# Mutating a minibinder against a Eubacteriales phosphoesterase

The target is a phosphoesterase from Eubacteriales.

Target sequence: MKLLVFSDSHGNPAYMQEMIARHRTADAVIFLGDGARDIEAMRVLYPETAFYSVRGNCDFGADLPDELVLDLGGARIFCTHGHNYNVKSDLYRAVCAARARKAGLLLFGHTHQPLEMYDDGLYILNPGSASGYRASCALVDISEAGILTNIIYRN

Starting minibinder: FSRTIRELGRVLARLERIIREAPPGSGRMTPEARRLLQKAERLQRKIRRDEWDRLDGLDRFVVRVLEPDLRYVEDYYARNGQ

A model of the two together, with the target as the first chain:
Amino acid sequence: MKLLVFSDSHGNPAYMQEMIARHRTADAVIFLGDGARDIEAMRVLYPETAFYSVRGNCDFGADLPDELVLDLGGARIFCTHGHNYNVKSDLYRAVCAARARKAGLLLFGHTHQPLEMYDDGLYILNPGSASGYRASCALVDISEAGILTNIIYRN
Amino acid sequence: FSRTIRELGRVLARLERIIREAPPGSGRMTPEARRLLQKAERLQRKIRRDEWDRLDGLDRFVVRVLEPDLRYVEDYYARNGQ
């Protein structure tokens, strides 16, 4: 199971379009908020691709859930933008929420800072912002061997 | 997004699937592919002729990604299917 993870595109769809085009073998795209129109543009461009999206604090009126629990490739994934868990202060609340849902992988955004962590059975990942000079995303590979994450930059 | 842009995206995805799933050496245009290609061409013209001035930057971005995809399909059938 191969996932492509984006967040915080903020009206700049070009990086996401480029990375989806490069990674057509990805089984799904996960979007972590603050660019609801940008990800809808990706759905129009790639209508056969599976998309899972959550709402960010800037996505007024978007018809998106505030969070998702996904079971993909044998892993339970908790997806949140993170603003409701104060992730700019620390990760404690988001981690607790992920563990309460028995997740093996926490995906969050909001901070625009790519992050890869592992803590007591939980993989913790922020893909960074899909916008700007330092635009980034994440590839997640889920297999019987476990969860593998990689942060990717435009360059 | 305009309904015209969304429909163009769906038609092109269908055409690309037909091309991808065609047996090797059988790039001939089927009647279904012909109808879809003609529809895609009409939709693209309608967008540029009738809708372009009303589209915002994101809508125009999507159209500019889809137009090369249409040209790819046109070129594929010009070379292989006639």

Every structure and binding outcome here is computed from predicted complexes, not measured.

## Gly9→Tyr

Gly9→Tyr, in the binder's first helix, scores far below the starting design, our initial template. Gly9 only grazes the target's Val44 and Pro47, and with tyrosine there, the binder can no longer be placed reliably. The likely problem is space: glycine has no side chain, and a large aromatic ring may not fit so close to the target.

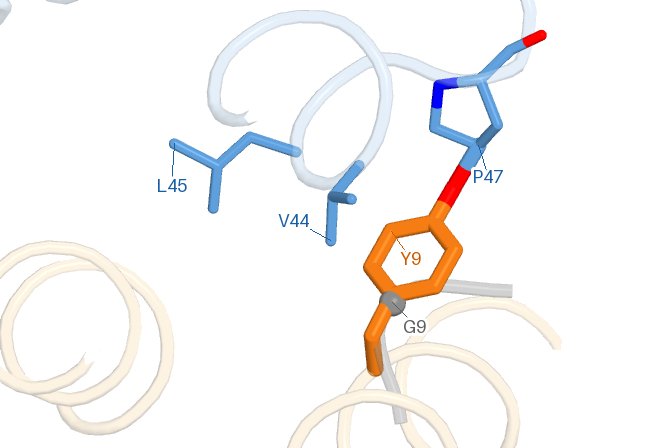
Gly9→Tyr beside target Val44, Leu45 and Pro47, with the old side chain in gray, the new one in orange and target residues in blue. The close-ups each come from a single predicted structure, whose polar contacts are dashed; the text follows the consensus of the predictions, so the two can differ.

## Asp56→Lys

With Asp56→Lys, in a binder loop, computed binding stays about level, so the template is unchanged. Asp56 forms a salt bridge with the target's Arg37, while the positively charged lysine finds no lasting partner. This bridge appears to contribute little, as is common for charge pairs exposed to water.

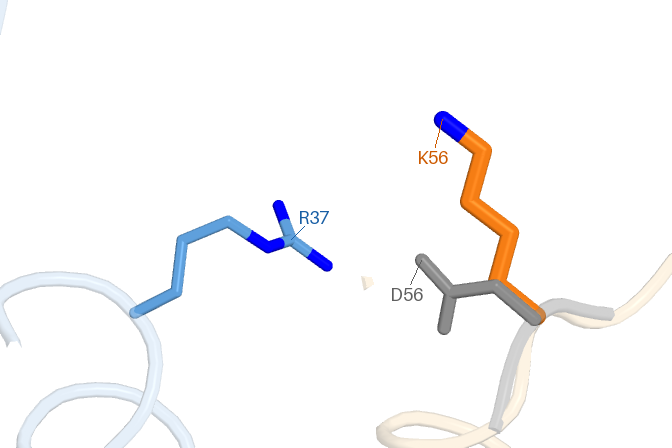
Asp56→Lys near the target's Arg37.

## Thr4→Glu + Arg64→Asn

Computed binding goes up with Thr4→Glu + Arg64→Asn, and this variant becomes the template. Position 4 lies in the binder's first helix and position 64 in its third. Neither holds a contact with the target before or after, so contacts do not explain the gain. Both mutations make the binder more negative, but their effects cannot be separated here.

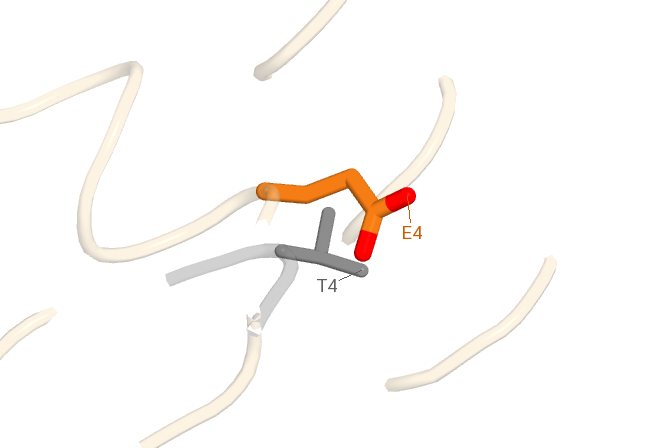
Thr4→Glu, with no target residue near enough to show.

## Ala13→Val + Phe61→Leu

The variant carrying Ala13→Val + Phe61→Leu scores far below the template and is dropped. In the template, Ala13 on the first helix rests against the target's Pro47 and Glu48, while Phe61 on the third covers the target's Pro13, Ala14 and Gln17. After the mutations, the prediction finds no convincing complex.

Both replacements are hydrophobic, which points to shape as the issue. Branched valine may crowd a tight spot, or leucine may fail to replace the ring's broad face.

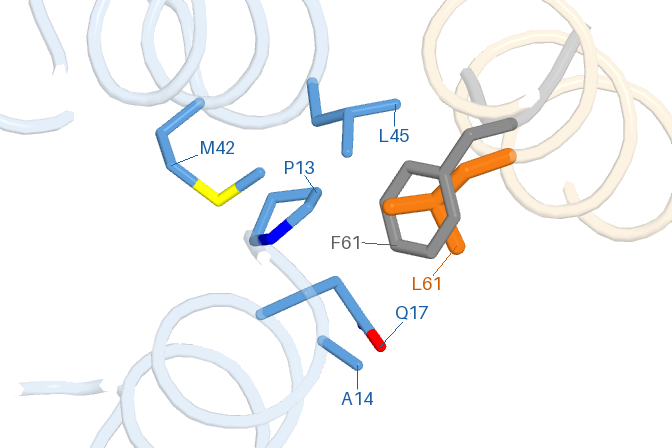
Phe61→Leu with target Pro13, Ala14, Gln17, Met42 and Leu45.

## Val65→Leu

Computed binding goes down with Val65→Leu, in the binder's third helix, so valine stays. Both side chains lie against the target's Gln17 and Leu45. The variant even adds contacts elsewhere, from binder Arg6 to target Glu40 and from binder Val62 to target Val44. Perhaps the longer leucine nudges the binder into a poorer fit, although the contacts alone do not show why it loses.

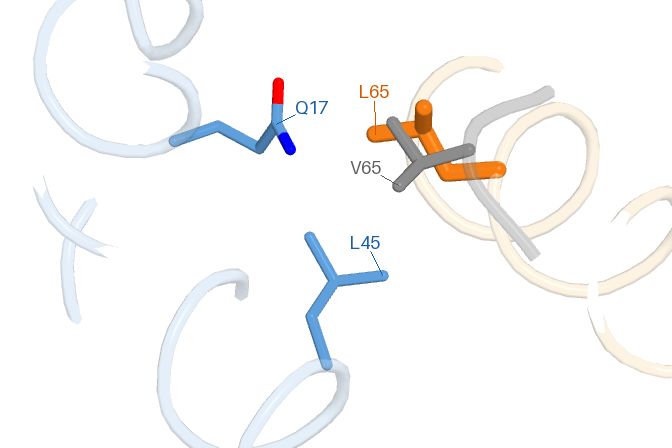
Val65→Leu next to the target's Gln17 and Leu45.

## Arg17→Tyr + Val65→Ala

Arg17→Tyr + Val65→Ala scores far below the template. Arg17, on the binder's first helix, makes a salt bridge with the target's Glu48, whereas the uncharged tyrosine has no consistent contact. At position 65, alanine still touches target Leu45 but no longer reaches Gln17.

A new contact between binder Val62 and target Val44 does not compensate. The lost charge pair, the reduced packing or both could be responsible, and neither mutation is kept.

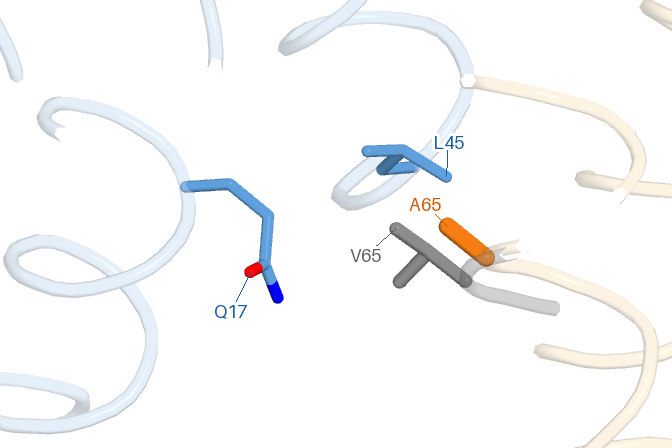
Val65→Ala alongside target Gln17 and Leu45.

## Phe61→His + Val65→Ile

Computed binding goes down sharply for Phe61→His + Val65→Ile, and the template stands. Phe61 and Val65 sit one turn apart on the binder's third helix, together spanning the target's Pro13, Ala14, Gln17 and Leu45. The variant has no dependable docking arrangement. Histidine is smaller and more polar than phenylalanine, and isoleucine is bulkier than valine, so either could upset this largely nonpolar fit.

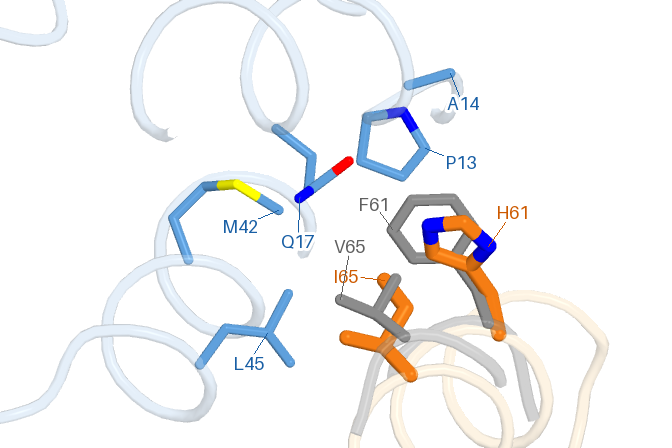
Phe61→His + Val65→Ile with target Pro13, Ala14, Gln17, Met42 and Leu45.

## Ala13→Glu + Leu58→Gln

The pair Ala13→Glu + Leu58→Gln scores far below the template and is set aside. The binder's Ala13 normally meets target Pro47 and Glu48, and its Leu58, on the third helix, nestles against target Pro13, Arg37 and Ala41. The variant's position on the target is uncertain. Glutamate could repel Glu48, while glutamine would put a polar amide where a hydrocarbon side chain sat.

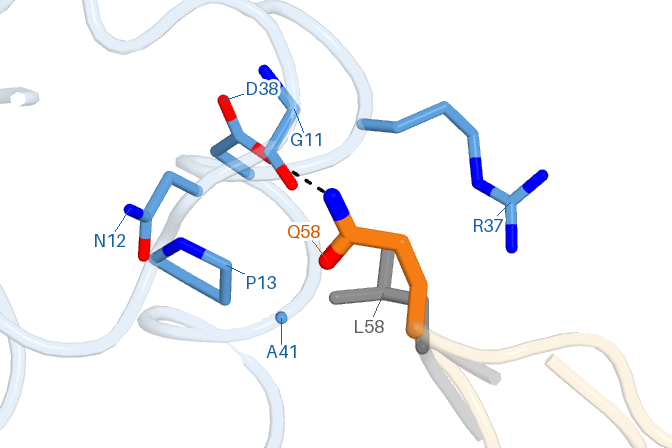
Leu58→Gln among target Gly11, Asn12, Pro13, Arg37, Asp38 and Ala41.

## Leu66→Glu

Leu66→Glu sends computed binding steeply down, so the template keeps its leucine. This third-helix residue leans on the target's Leu45, and with glutamate no well-defined complex emerges. Burying a charge against leucine means shedding water without gaining a partner, which probably explains why this single mutation costs so much.

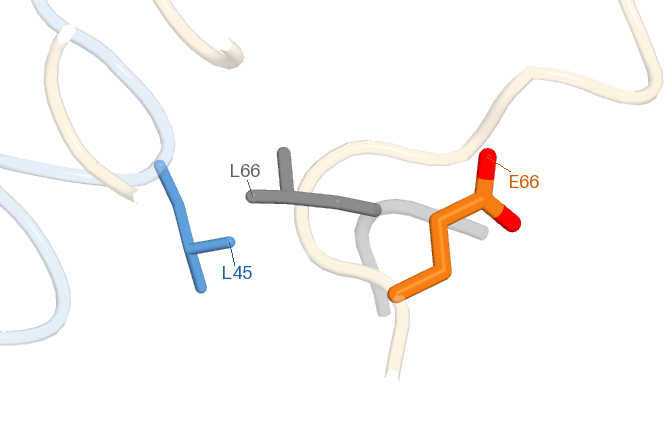
Leu66→Glu near target Leu45, with the variant overlaid on the template's pose.

## Ala13→His

On its own, Ala13→His scores far below the template and is not kept. Histidine preserves alanine's contacts with the target's Pro47 and Glu48 and adds a hydrogen bond to Glu48, so the contacts do not account for the drop. One inference is that the site has room for little more than a methyl group. The valine and glutamate variants fit that idea, though each carries a second mutation.

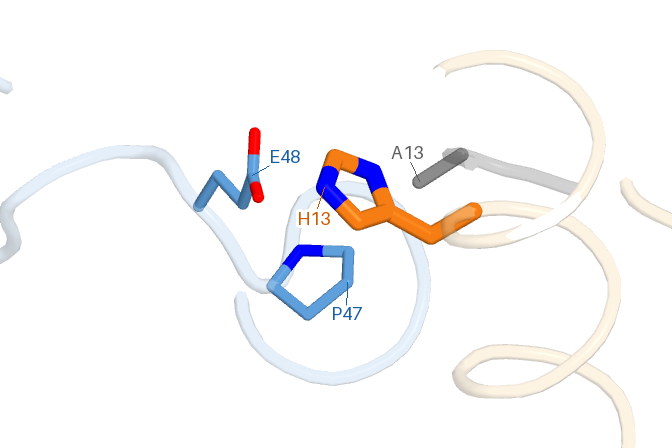
Ala13→His beside the target's Pro47 and Glu48.

## Leu58→Ile + Phe61→Ala

With Leu58→Ile + Phe61→Ala, computed binding goes far down, leaving the template as it is. Both original residues touch the target's Pro13, with Leu58 extending to Arg37 and Ala41, and Phe61 to Ala14 and Gln17. The variant cannot be docked with confidence. Alanine removes the whole aromatic ring and isoleucine moves a branch toward the backbone, so either may loosen the packing around Pro13.

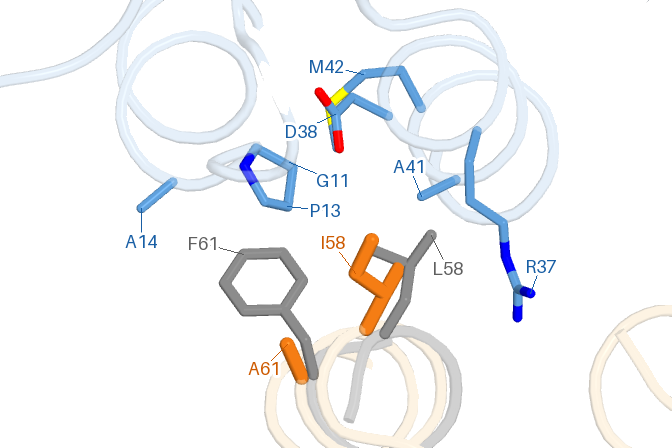
Leu58→Ile + Phe61→Ala with target residues including Pro13, Ala14, Arg37 and Ala41.

## Glu16→Leu + Asp59→Glu

Glu16→Leu + Asp59→Glu scores above the template and takes its place. Binder position 16, in the first helix, has no persistent target contact with either side chain. Asp59, in the third helix, pairs with target Arg37 in the starting design but no longer does so steadily in the template. The longer glutamate just brushes that arginine.

Extra reach toward a positive charge may help, and both new residues favor helices, but neither mutation is tested alone.

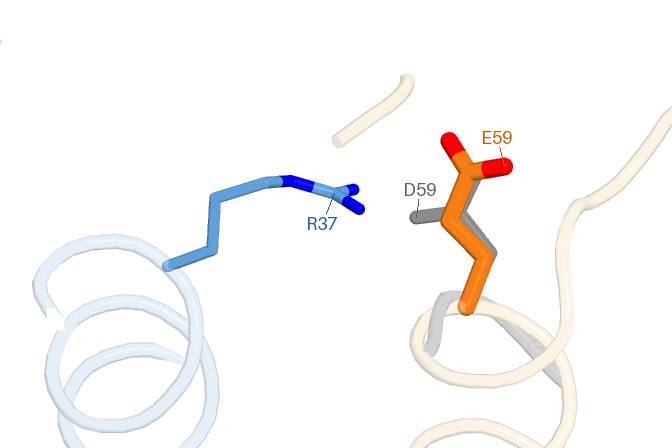
Asp59→Glu near target Arg37.

## Glu4→Thr + Asn64→Asp

Computed binding is essentially unchanged by Glu4→Thr + Asn64→Asp, so the template retains Glu4 and Asn64. Neither binder position engages the target in either form. Restoring the original threonine without a net loss hints that the earlier gain involves removing Arg64, although Asp64 could instead be making up for the lost glutamate.

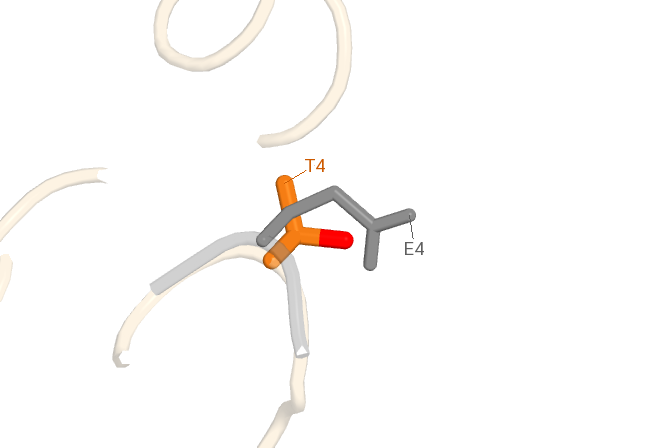
Glu4→Thr, with no target residue in drawing range.

## Pro68→Ser

Computed binding goes up with Pro68→Ser, which joins the template. Neither proline nor serine has a stable target contact at this position in the third helix, but elsewhere the binder's Arg10 now meets the target's Pro47. Proline lacks the backbone NH that a helix uses for hydrogen bonding, so replacing it may let the helix settle and seat the binder better.

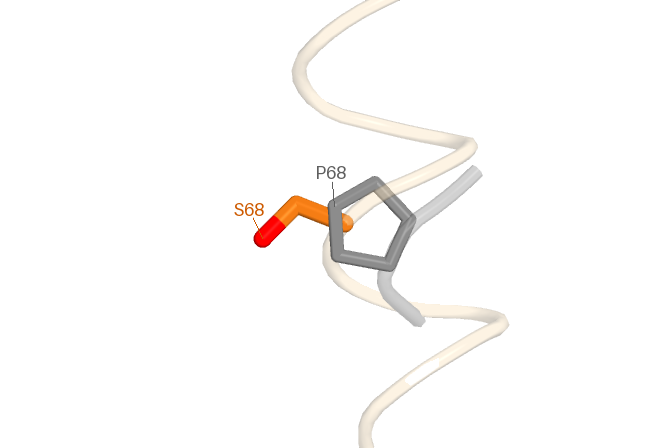
Pro68→Ser, with no target residue close enough to appear.

## Asp69→Asn

Asp69→Asn scores about the same as the template and is not carried forward. This third-helix position makes no regular contact with the target as either an acid or an amide, so its charge seems to matter little.

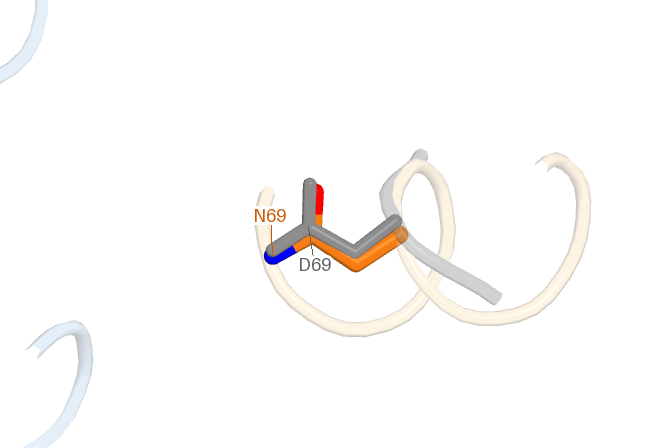
Asp69→Asn, too far from the target for any of its residues to be shown.

## Phe1→Leu + Phe61→Pro

Phe1→Leu + Phe61→Pro scores far below the template and is discarded. Phe1, in the loop at the binder's N-terminus, lies across the target's Glu40, Ala41 and Val44, while Phe61 covers target Pro13, Ala14 and Gln17. Without the two rings, no trustworthy binding mode is predicted. Lost packing at either site could contribute, and proline may also distort the third helix.

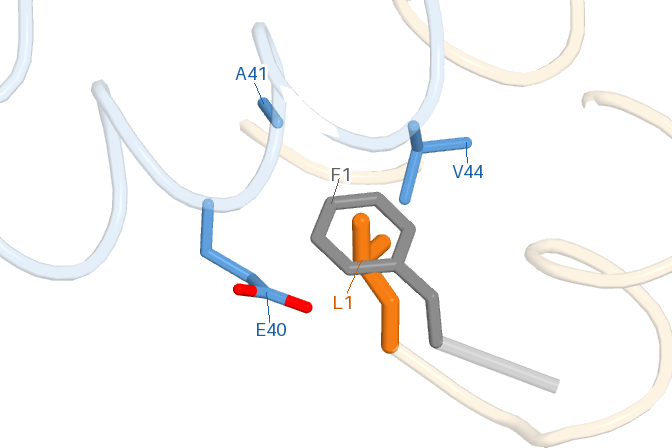
Phe1→Leu with target Glu40, Ala41 and Val44.

## The final design

The best design combines Thr4→Glu + Glu16→Leu + Asp59→Glu + Arg64→Asn + Pro68→Ser. It scores far above the starting minibinder, and its interface is predicted with confidence.

Final sequence: FSREIRELGRVLARLLRIIREAPPGSGRMTPEARRLLQKAERLQRKIRRDEWDRLDGLERFVVNVLESDLRYVEDYYARNGQ

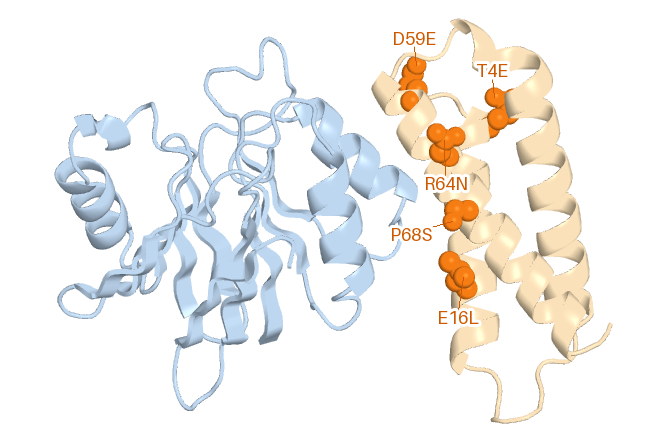
The final complex, with the target in pale blue, the binder in pale orange and side chains that differ from the start as orange spheres.

## What this target wants from a binder

The predictions favor a closely fitted hydrophobic face on the binder's third helix. Leu58 and the aromatic Phe61 flank the target's Pro13, while Val62, Val65 and Leu66 gather around its Leu45. Single mutations support valine over leucine at 65 and leucine over glutamate at 66. The case for Leu58, Phe61 and the Phe1 ring beside target Val44 rests on double mutants, and Val62 is untested.

On the first helix, the predictions favor small residues near the target's Pro47: glycine at 9 and alanine at 13. Binder Arg10 also touches that proline. Salt bridges join binder Arg6 to target Glu40, binder Arg17 to target Glu48, and binder Asp56 to target Arg37, though the last appears dispensable.

The computed results argue against adding bulk at positions 9 and 13, or shrinking the hydrophobic side chains or making them polar. Predicted gains come from positions with little or no direct contact, including the replacement of a helix proline, while the central packing residues stay as they are.